# Nanobody substitutions against a bacterial HTH hxlR-type protein

The target was a bacterial HTH hxlR-type domain-containing protein.

Target sequence: MAGNKFQTQDMMARCVPMTSVQAVLGGKWKILILWYIAFYKVQRFGQLMRRLDGITQSSLTKQLRELEQDGFLHREIYKEIPPKVEYSLTELGQSFTPILNQMMIWSEAHLCPPDYINPFGEDRTLPE

Starting nanobody, numbered sequentially along the chain: EVQLVESGGGLVQAGGSLRLSCVASGIEITLDLLAWYRQPPGNERDWVATIYGDDTKLADSVKGRFTVSRDNAKNTLYLQMNSLEPEDTATYYCWDVTAEIWGQGTLVTVSS

In silico complex, binder last:
Amino acid sequence: MAGNKFQTQDMMARCVPMTSVQAVLGGKWKILILWYIAFYKVQRFGQLMRRLDGITQSSLTKQLRELEQDGFLHREIYKEIPPKVEYSLTELGQSFTPILNQMMIWSEAHLCPPDYINPFGEDRTLPE
Amino acid sequence: EVQLVESGGGLVQAGGSLRLSCVASGIEITLDLLAWYRQPPGNERDWVATIYGDDTKLADSVKGRFTVSRDNAKNTLYLQMNSLEPEDTATYYCWDVTAEIWGQGTLVTVSS
């Protein structure tokens, strides 16, 4: 069986769903990358570098390529002048946003101080 | 450490040719949008050429005289410059647009 994709009811019976999630979204950066791209709609490499404190250029390159290969990100190439490259969520990536919202809400409730005020205010959840 | 290093610049007479190289280390550039820019003395950087996969685009001022290419096995971007004119005098920079990394530049001087 190639990859971690779900295909049939029989394949779903043999699937280990949380192992699959860990395989495609595990690590230090991928969930956060998805959140920033979902929140801001479109991001360029340099914007992500500035938001992801401590990430190296080689690591961000690898993370973005893996997320694109796994079907979460769309890379748009603009060959105009000046040239640019933008990242946005695919349909699959967008389907993950309710889960990202729950992670943010859970973290706000359990991992932040009791008097924490979210700097994004009313807009702290990702758009549908 | 991620670096782009240009080479191949120098002094050449008008009508001559040069081939610039840009070698990447610390990342693979084979899947990236890559570009050449140039900065004439005392001026802003101007776009020269772009390459993505097999697709290339050149500025009108260099079209027919310059060619952009790459060698994926050597992780290297090239700019072949033919029929050079004094107006081509500039520092030439490679740019990995995808990774947003600039090289440090190589000087090209075209004498009349």
């Amino acid at each position: 069986m190639a990859g971690n994709k779900f295909q049939t009811q029989d394949m779903m019976a043999r699937c280990v769903p949380m192992t699959s999630v860990q395989a495609v979204l595990g690590g230090k950066w991928k969930i956060l990358i998805l959140w920033y791209i979902a929140f801001y709609k479109v991001q360029r490499f340099g914007q992500l570098m500035r938001r992801l404190d401590g990430i190296t250029q080689s690591s961000l390159t690898k993370q973005l390529r893996e997320l694109e290969q796994d079907g979460f990100l769309h890379r748009e190439i603009y060959k105009e002048i000046p040239p640019k490259v933008e990242y946005s969520l695919t349909e699959l990536g967008q389907s993950f946003t309710p889960i990202l919202n729950q992670m943010m809400i859970w973290s706000e409730a359990h991992l932040c101080p009791p008097d924490y005020i979210n700097p994004f205010g009313e807009d702290r959840t990702l758009p549908e | 450490e991620v670096q782009l290093v240009e080479s191949g610049g120098g002094l050449v007479q008008a009508g001559g040719s040069l081939r610039l190289s840009c070698v990447a280390s610390g990342i693979e550039i084979t899947l990236d949008l890559l570009a050449w820019y140039r900065q004439p003395p005392g001026n802003e950087r101007d776009w020269v050429a772009t390459i993505y996969g097999d697709d290339t685009k050149l500025a009108d001022s260099v079209k027919g005289r310059f060619t952009v290419s790459r060698d994926n096995a050597k992780n290297t971007l090239y700019l072949q410059m033919n029929s050079l004119e004094p107006e081509d005098t500039a520092t030439y920079y490679c740019w990995d647009v995808t990774a947003e990394i600039w090289g440090q530049g190589t000087l090209v001087t075209v004498s009349s």

All structures and binding outcomes here were computed, and none was measured.

## Along the target's K79–K84 stretch

The first design carried A35→F in the nanobody's CDR1, where the alanine only grazed target P83. The substitution was predicted to be strongly deleterious. The complex could no longer be modelled with confidence, so the phenylalanine's contacts were unknown. A light contact need not mean spare room, and the ring may have crowded the binder surface that received P83. The starting sequence remained the working design.

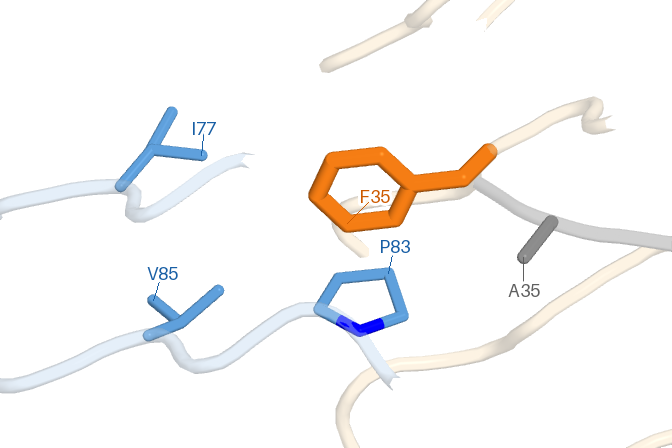
A35→F near target I77, P83 and V85, with the old side chain in gray, the new one in orange and target residues in blue. Only one of the repeated predictions is pictured each time, with dashes for its possible hydrogen bonds; the text counts only contacts that most of the models share.

In CDR2, K57→Q replaced a binder lysine that lay in marginal contact with target K79. This change was predicted to improve binding, and it entered the working design. The glutamine met K79 just as lightly, so the contacts did not explain the gain. One plausible reading was electrostatic: a neutral amide removed a positive charge from the neighborhood of a positively charged target side chain.

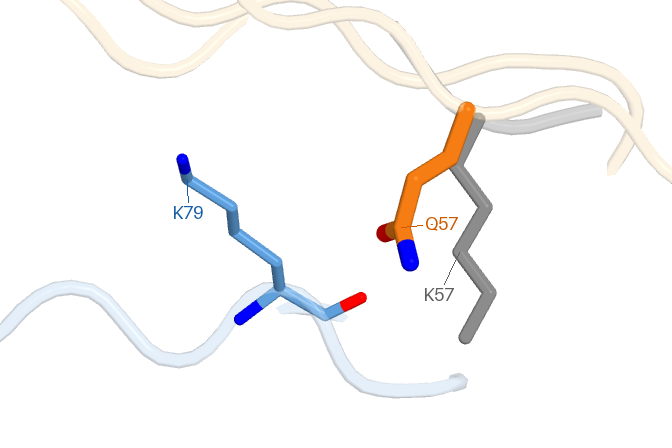
The binder's K57→Q substitution beside target K79.

V97→I added a single carbon to a CDR3 valine that rested against target P83 and K84. Small as it was, the substitution was predicted to weaken binding severely, and it was dropped. No reliable arrangement of the two proteins emerged. Both side chains are hydrophobic and branch next to the backbone, which suggested that the difficulty was size and that valine already filled the space.

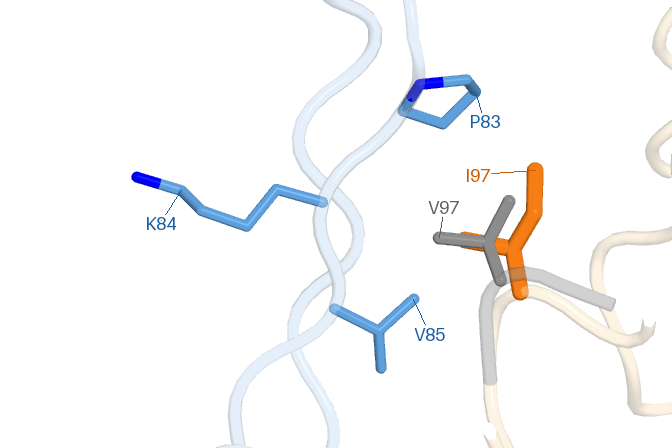
V97→I with target P83, K84 and V85.

## The target's arginines and the surface around P83

The next design introduced D32→F in CDR1. In the working design, this aspartate formed salt bridges with target R65 and R75. The exchange was predicted to impair binding greatly and was not kept. The nanobody's placement became uncertain. Phenylalanine cannot balance the charge of an arginine, so the loss of ion pairing was a likely cause, although the ring's bulk could also have contributed.

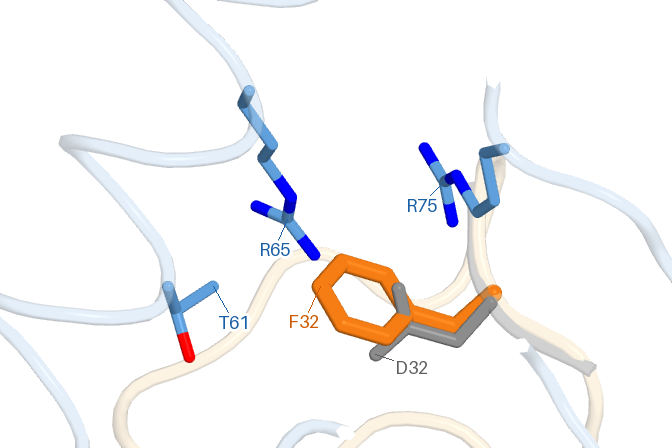
D32→F laid onto the earlier design's pose, near target T61, R65 and R75.

With V97→W, the binder valine lying against target P83 and K84 became a tryptophan. The substitution was predicted to be highly deleterious, and valine stayed. The model gave no trustworthy complex from which to read new contacts. Aromatic rings often stack well on proline, but a site that apparently had no room for isoleucine was unlikely to accommodate an indole.

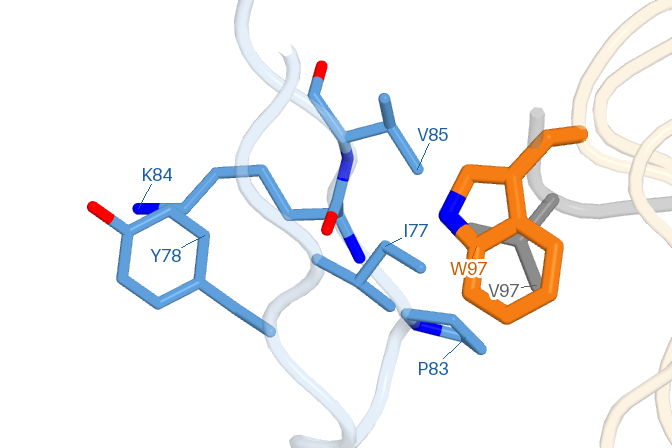
V97→W among target I77, Y78, P83, K84 and V85.

L33→Y altered a CDR1 leucine that sat on a hydrophobic patch formed by target I77, P83 and V85. Tyrosine was predicted to strengthen binding, and it joined K57→Q in the working design. It kept the leucine's partners and also reached target K79. Nearby, binder T50 came into contact with target P83, while binder Y52 lost its contact with K79. The longer, flatter side chain probably covered this surface more fully, spanning the strand residues and the loop between them.

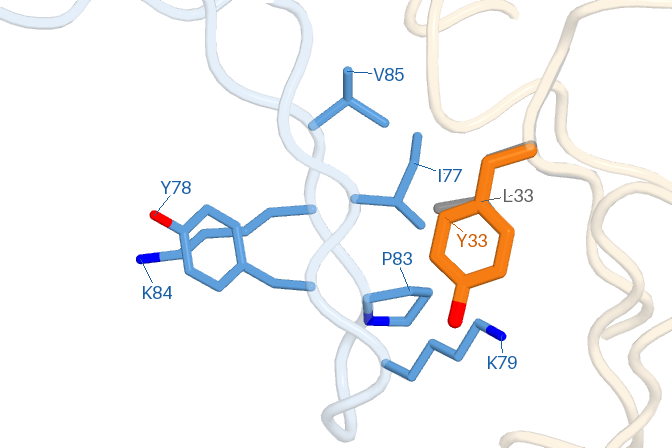
L33→Y against target I77, K79, P83 and V85.

Y33→E then placed a glutamate where the binder's new tyrosine had covered target I77, K79, P83 and V85. This was predicted to weaken binding sharply, so the tyrosine was retained. The bound arrangement could not be established with confidence. Although target K79 offered a possible charge partner, most of the patch was nonpolar, and stripping water from a carboxylate there probably cost more than any pairing could repay.

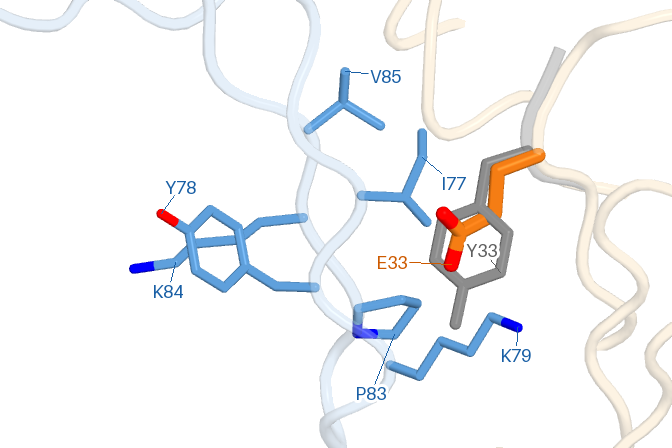
Y33→E laid onto the earlier design's pose, with target I77, K79, P83 and V85.

D32→A trimmed the binder aspartate that paired with target R65 and R75 down to a methyl side chain. The predicted effect was strongly deleterious, and the working design kept D32. No dependable complex was obtained. Because alanine adds no bulk, crowding could not readily explain both this result and that of phenylalanine. The simpler inference was that the arginines called for a negative charge at this position.

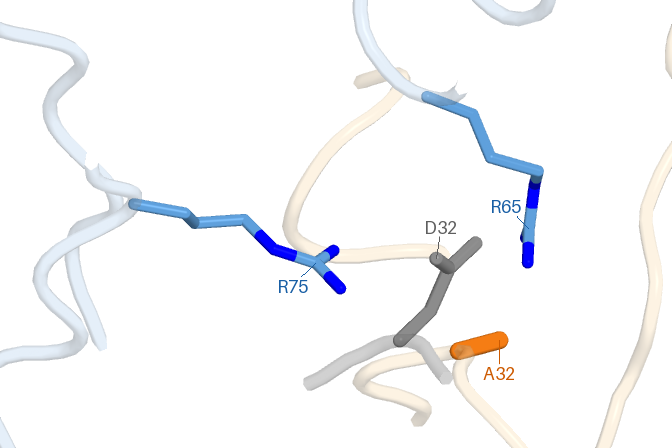
D32→A facing target R65 and R75.

Y33→F removed only the hydroxyl from the binder ring that lay across target I77, K79, P83 and V85. Its removal was predicted to impair binding markedly, and the design was set aside. Phenylalanine touched the same residues, but the nanobody shifted on the target. Backbone hydrogen bonds from binder E28 to target R65 and from binder L31 to target R75 disappeared, as did the contact of binder E100 with target F45. The hydroxyl may have helped seat the ring in a way that suited the rest of the interface. No hydrogen bond was identified for it, however, and the original leucine had supported those other contacts without one.

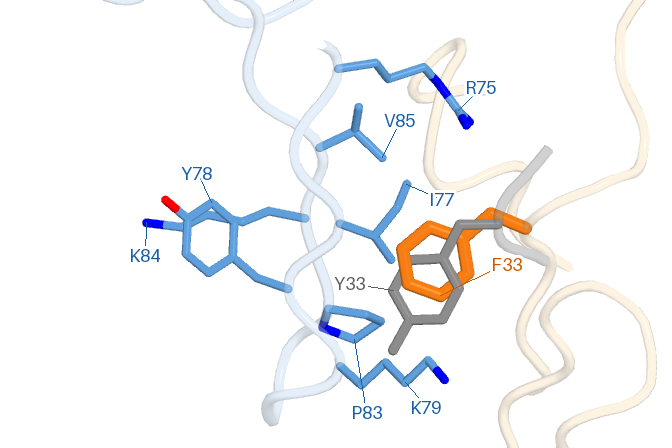
Y33→F with target R75, I77, K79, P83 and V85.

## From the R44–G46 site to the I77–V85 patch

In CDR3, E100→V replaced a glutamate that formed a salt bridge with target R44, leaned on F45 and hydrogen-bonded to the backbone of G46. Valine was predicted to be very deleterious and was not carried forward. The modelling left the binding geometry unresolved. A short hydrocarbon side chain might suit F45, but it could reproduce neither polar interaction, which probably accounted for the loss.

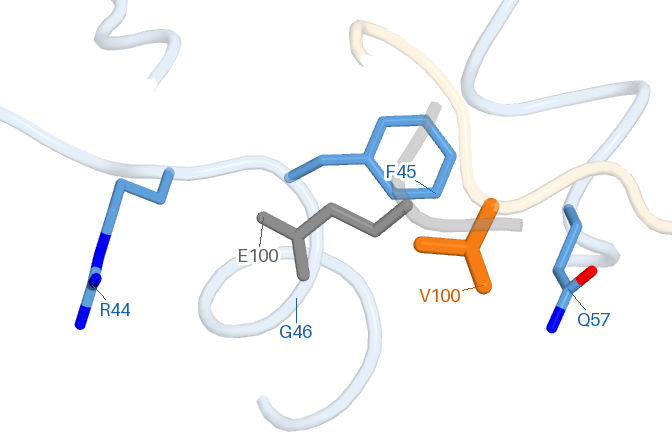
E100→V near target R44, F45, G46 and Q57.

V97→I was tried again, now in a working design containing Y33, with the binder valine still nestled against target P83 and K84. Once more it was predicted to weaken binding severely, and it was discarded. The complex was again too uncertain to interpret. The same result with either leucine or tyrosine at binder position 33 supported the idea of a tight local fit around V97.

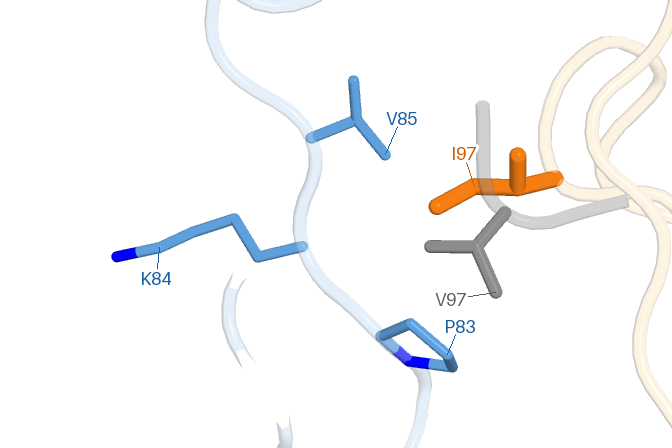
V97→I beside target P83, K84 and V85.

Y33→P put proline in place of the CDR1 tyrosine spanning target I77, K79, P83 and V85. The substitution was predicted to impair binding heavily, leaving the working design unchanged. Proline reached only I77 and V85. Binder Y52 picked up contacts with target K79 and P83, and binder T98 gained a hydrogen bond to target R75, but these did not compensate. The small ring probably covered too little of the patch, and it may also have constrained the binder's backbone unfavorably.

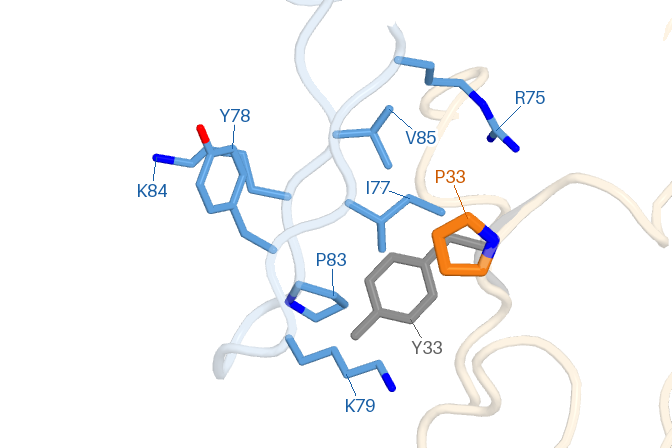
Y33→P alongside target R75, I77, K79, P83 and V85.

A99→I enlarged a CDR3 alanine that touched target F45. This substitution was predicted to be beneficial, and the working design became K57→Q + L33→Y + A99→I. Isoleucine remained against F45, while the neighboring binder E100 gave up its own contact with that ring and kept its polar interactions. The larger aliphatic side chain likely buried more of the phenylalanine than a methyl group could.

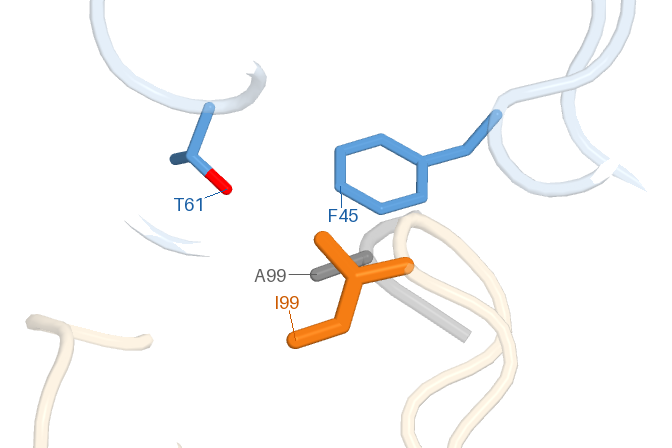
A99→I with target F45 and T61.

E100→Q exchanged the binder's carboxylate for an amide of similar size. The glutamate had lain along target R44, forming a salt bridge with it and a hydrogen bond to the backbone of target G46. The exchange was predicted to weaken binding greatly, and E100 was kept. Glutamine preserved the hydrogen bond but lost its hold on R44, and binder Y37 gained a contact with target P83. With shape largely conserved, the result pointed to the charge pairing as a major part of the glutamate's contribution.

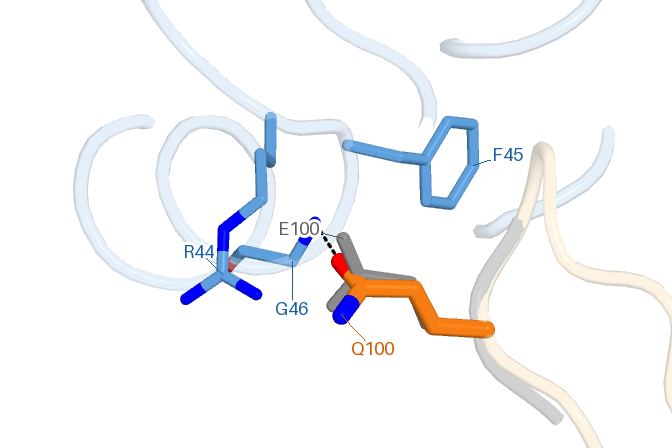
E100→Q at target R44, F45 and G46.

## The target's helices and adjoining strands

In CDR1, I27→W changed an isoleucine that rested on S58 and T61 of a target helix. A strongly deleterious effect was predicted, and the substitution was not adopted. Tryptophan touched the same residues, but contacts rearranged around it. Binder V2 traded its packing against target Q57 for a backbone hydrogen bond, and binder Y33 and Y52 gained contacts with target R75 and K79, respectively. Meanwhile, target R65 lost both its backbone hydrogen bond with binder E28 and its contact with binder L31. The bulky indole may have disturbed the way CDR1 settled around that arginine.

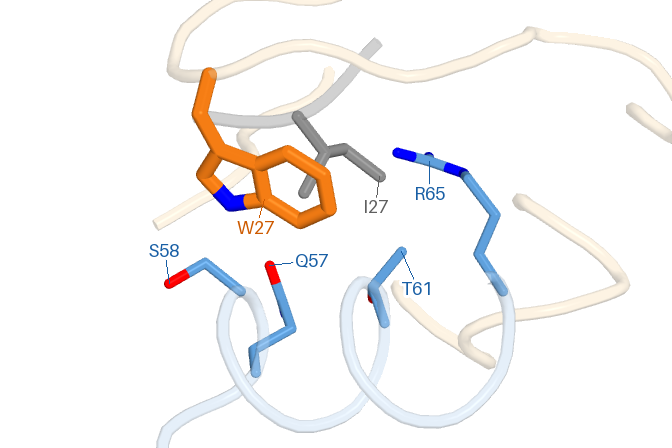
I27→W against target Q57, S58, T61 and R65.

E100→L put leucine at the binder position that engaged target R44 and the backbone of G46. It was predicted to impair binding severely, so glutamate remained. No convincing bound model resulted. Leucine is closer than valine to glutamate's length, but it offers neither a charge nor a side-chain hydrogen bond. Valine, glutamine and leucine all lacked the negative charge, the most economical explanation for their shared outcome.

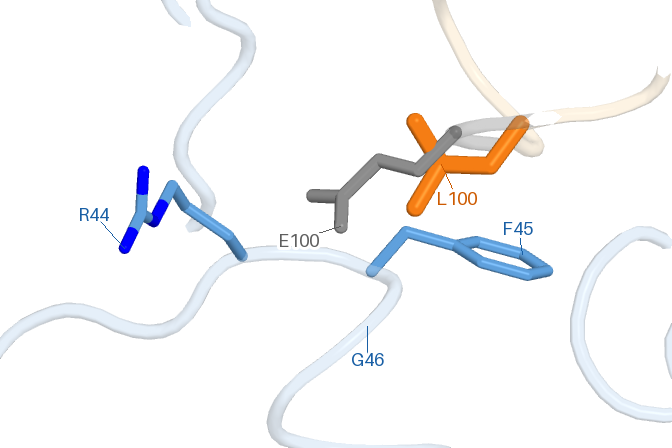
E100→L beside target R44, F45 and G46.

Y33→D set a short acidic side chain where the binder tyrosine contacted target I77, K79, P83 and V85. Aspartate was predicted to be highly deleterious, and Y33 stayed. As with glutamate at this position, the nanobody could not be placed reliably. The substitution presumably gave up broad hydrophobic coverage while bringing a charge to a mostly nonpolar surface.

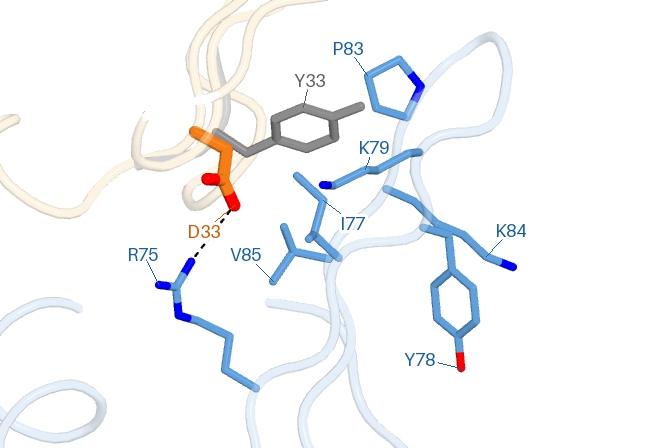
Y33→D near target R75, I77, K79, P83 and V85.

L31→Y replaced a CDR1 leucine that lay against target R65 and made a backbone hydrogen bond to target R75. The change was predicted to be essentially neutral, and the working design kept leucine. Tyrosine reproduced both interactions. The tolerance probably arose because the hydrogen bond came from the main chain, and either side chain could lie along an arginine.

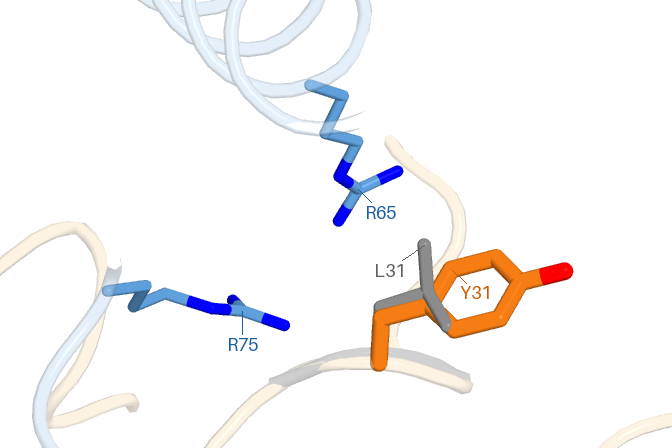
L31→Y with target R65 and R75.

## The whole interface

The best design overall was K57→Q + L33→Y + A99→I. Together, these substitutions were predicted to strengthen binding greatly over the starting nanobody, and the interface was modelled with confidence.

Final sequence: EVQLVESGGGLVQAGGSLRLSCVASGIEITLDYLAWYRQPPGNERDWVATIYGDDTQLADSVKGRFTVSRDNAKNTLYLQMNSLEPEDTATYYCWDVTIEIWGQGTLVTVSS

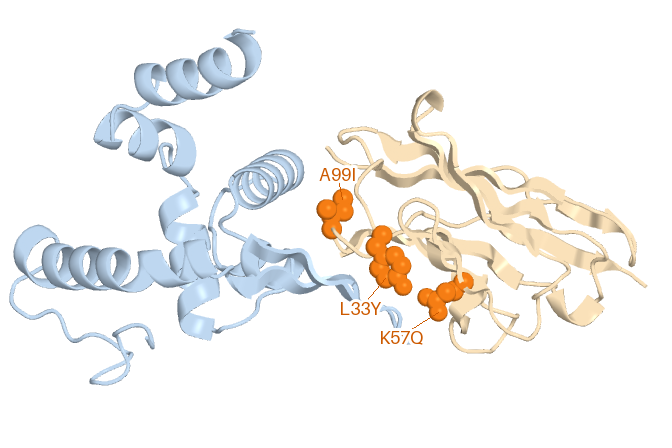
The whole final complex, with the target in pale blue, the binder in pale orange and the side chains that differ from the start as orange spheres.

The predictions favored a binder that combined closely fitted hydrophobic contacts with acidic residues facing the target's arginines. On target I77, K79, P83 and V85, tyrosine was the preferred residue among those tried at binder position 33. Binder T50, W95 and V97 also surrounded P83, and position 97 favored valine over larger side chains. Against target F45, isoleucine at binder position 99 was preferred to alanine.

For polar contacts, the predictions favored binder D32 near target R65 and R75, although only its salt bridge to R65 appeared in the final model, and binder E100 at target R44 and G46. Beside target K79, which paired with binder D55, neutral glutamine was preferred to lysine at binder position 57. Binder position 31 accepted either leucine or tyrosine.

The predictions argued against removing the charge from binder D32 or E100, adding large rings at binder positions 27 or 35, enlarging V97, or replacing Y33 with an acid, proline or even phenylalanine. They favored matching each side chain's size and charge to its own patch of the target, where even a conservative substitution could carry a large predicted cost.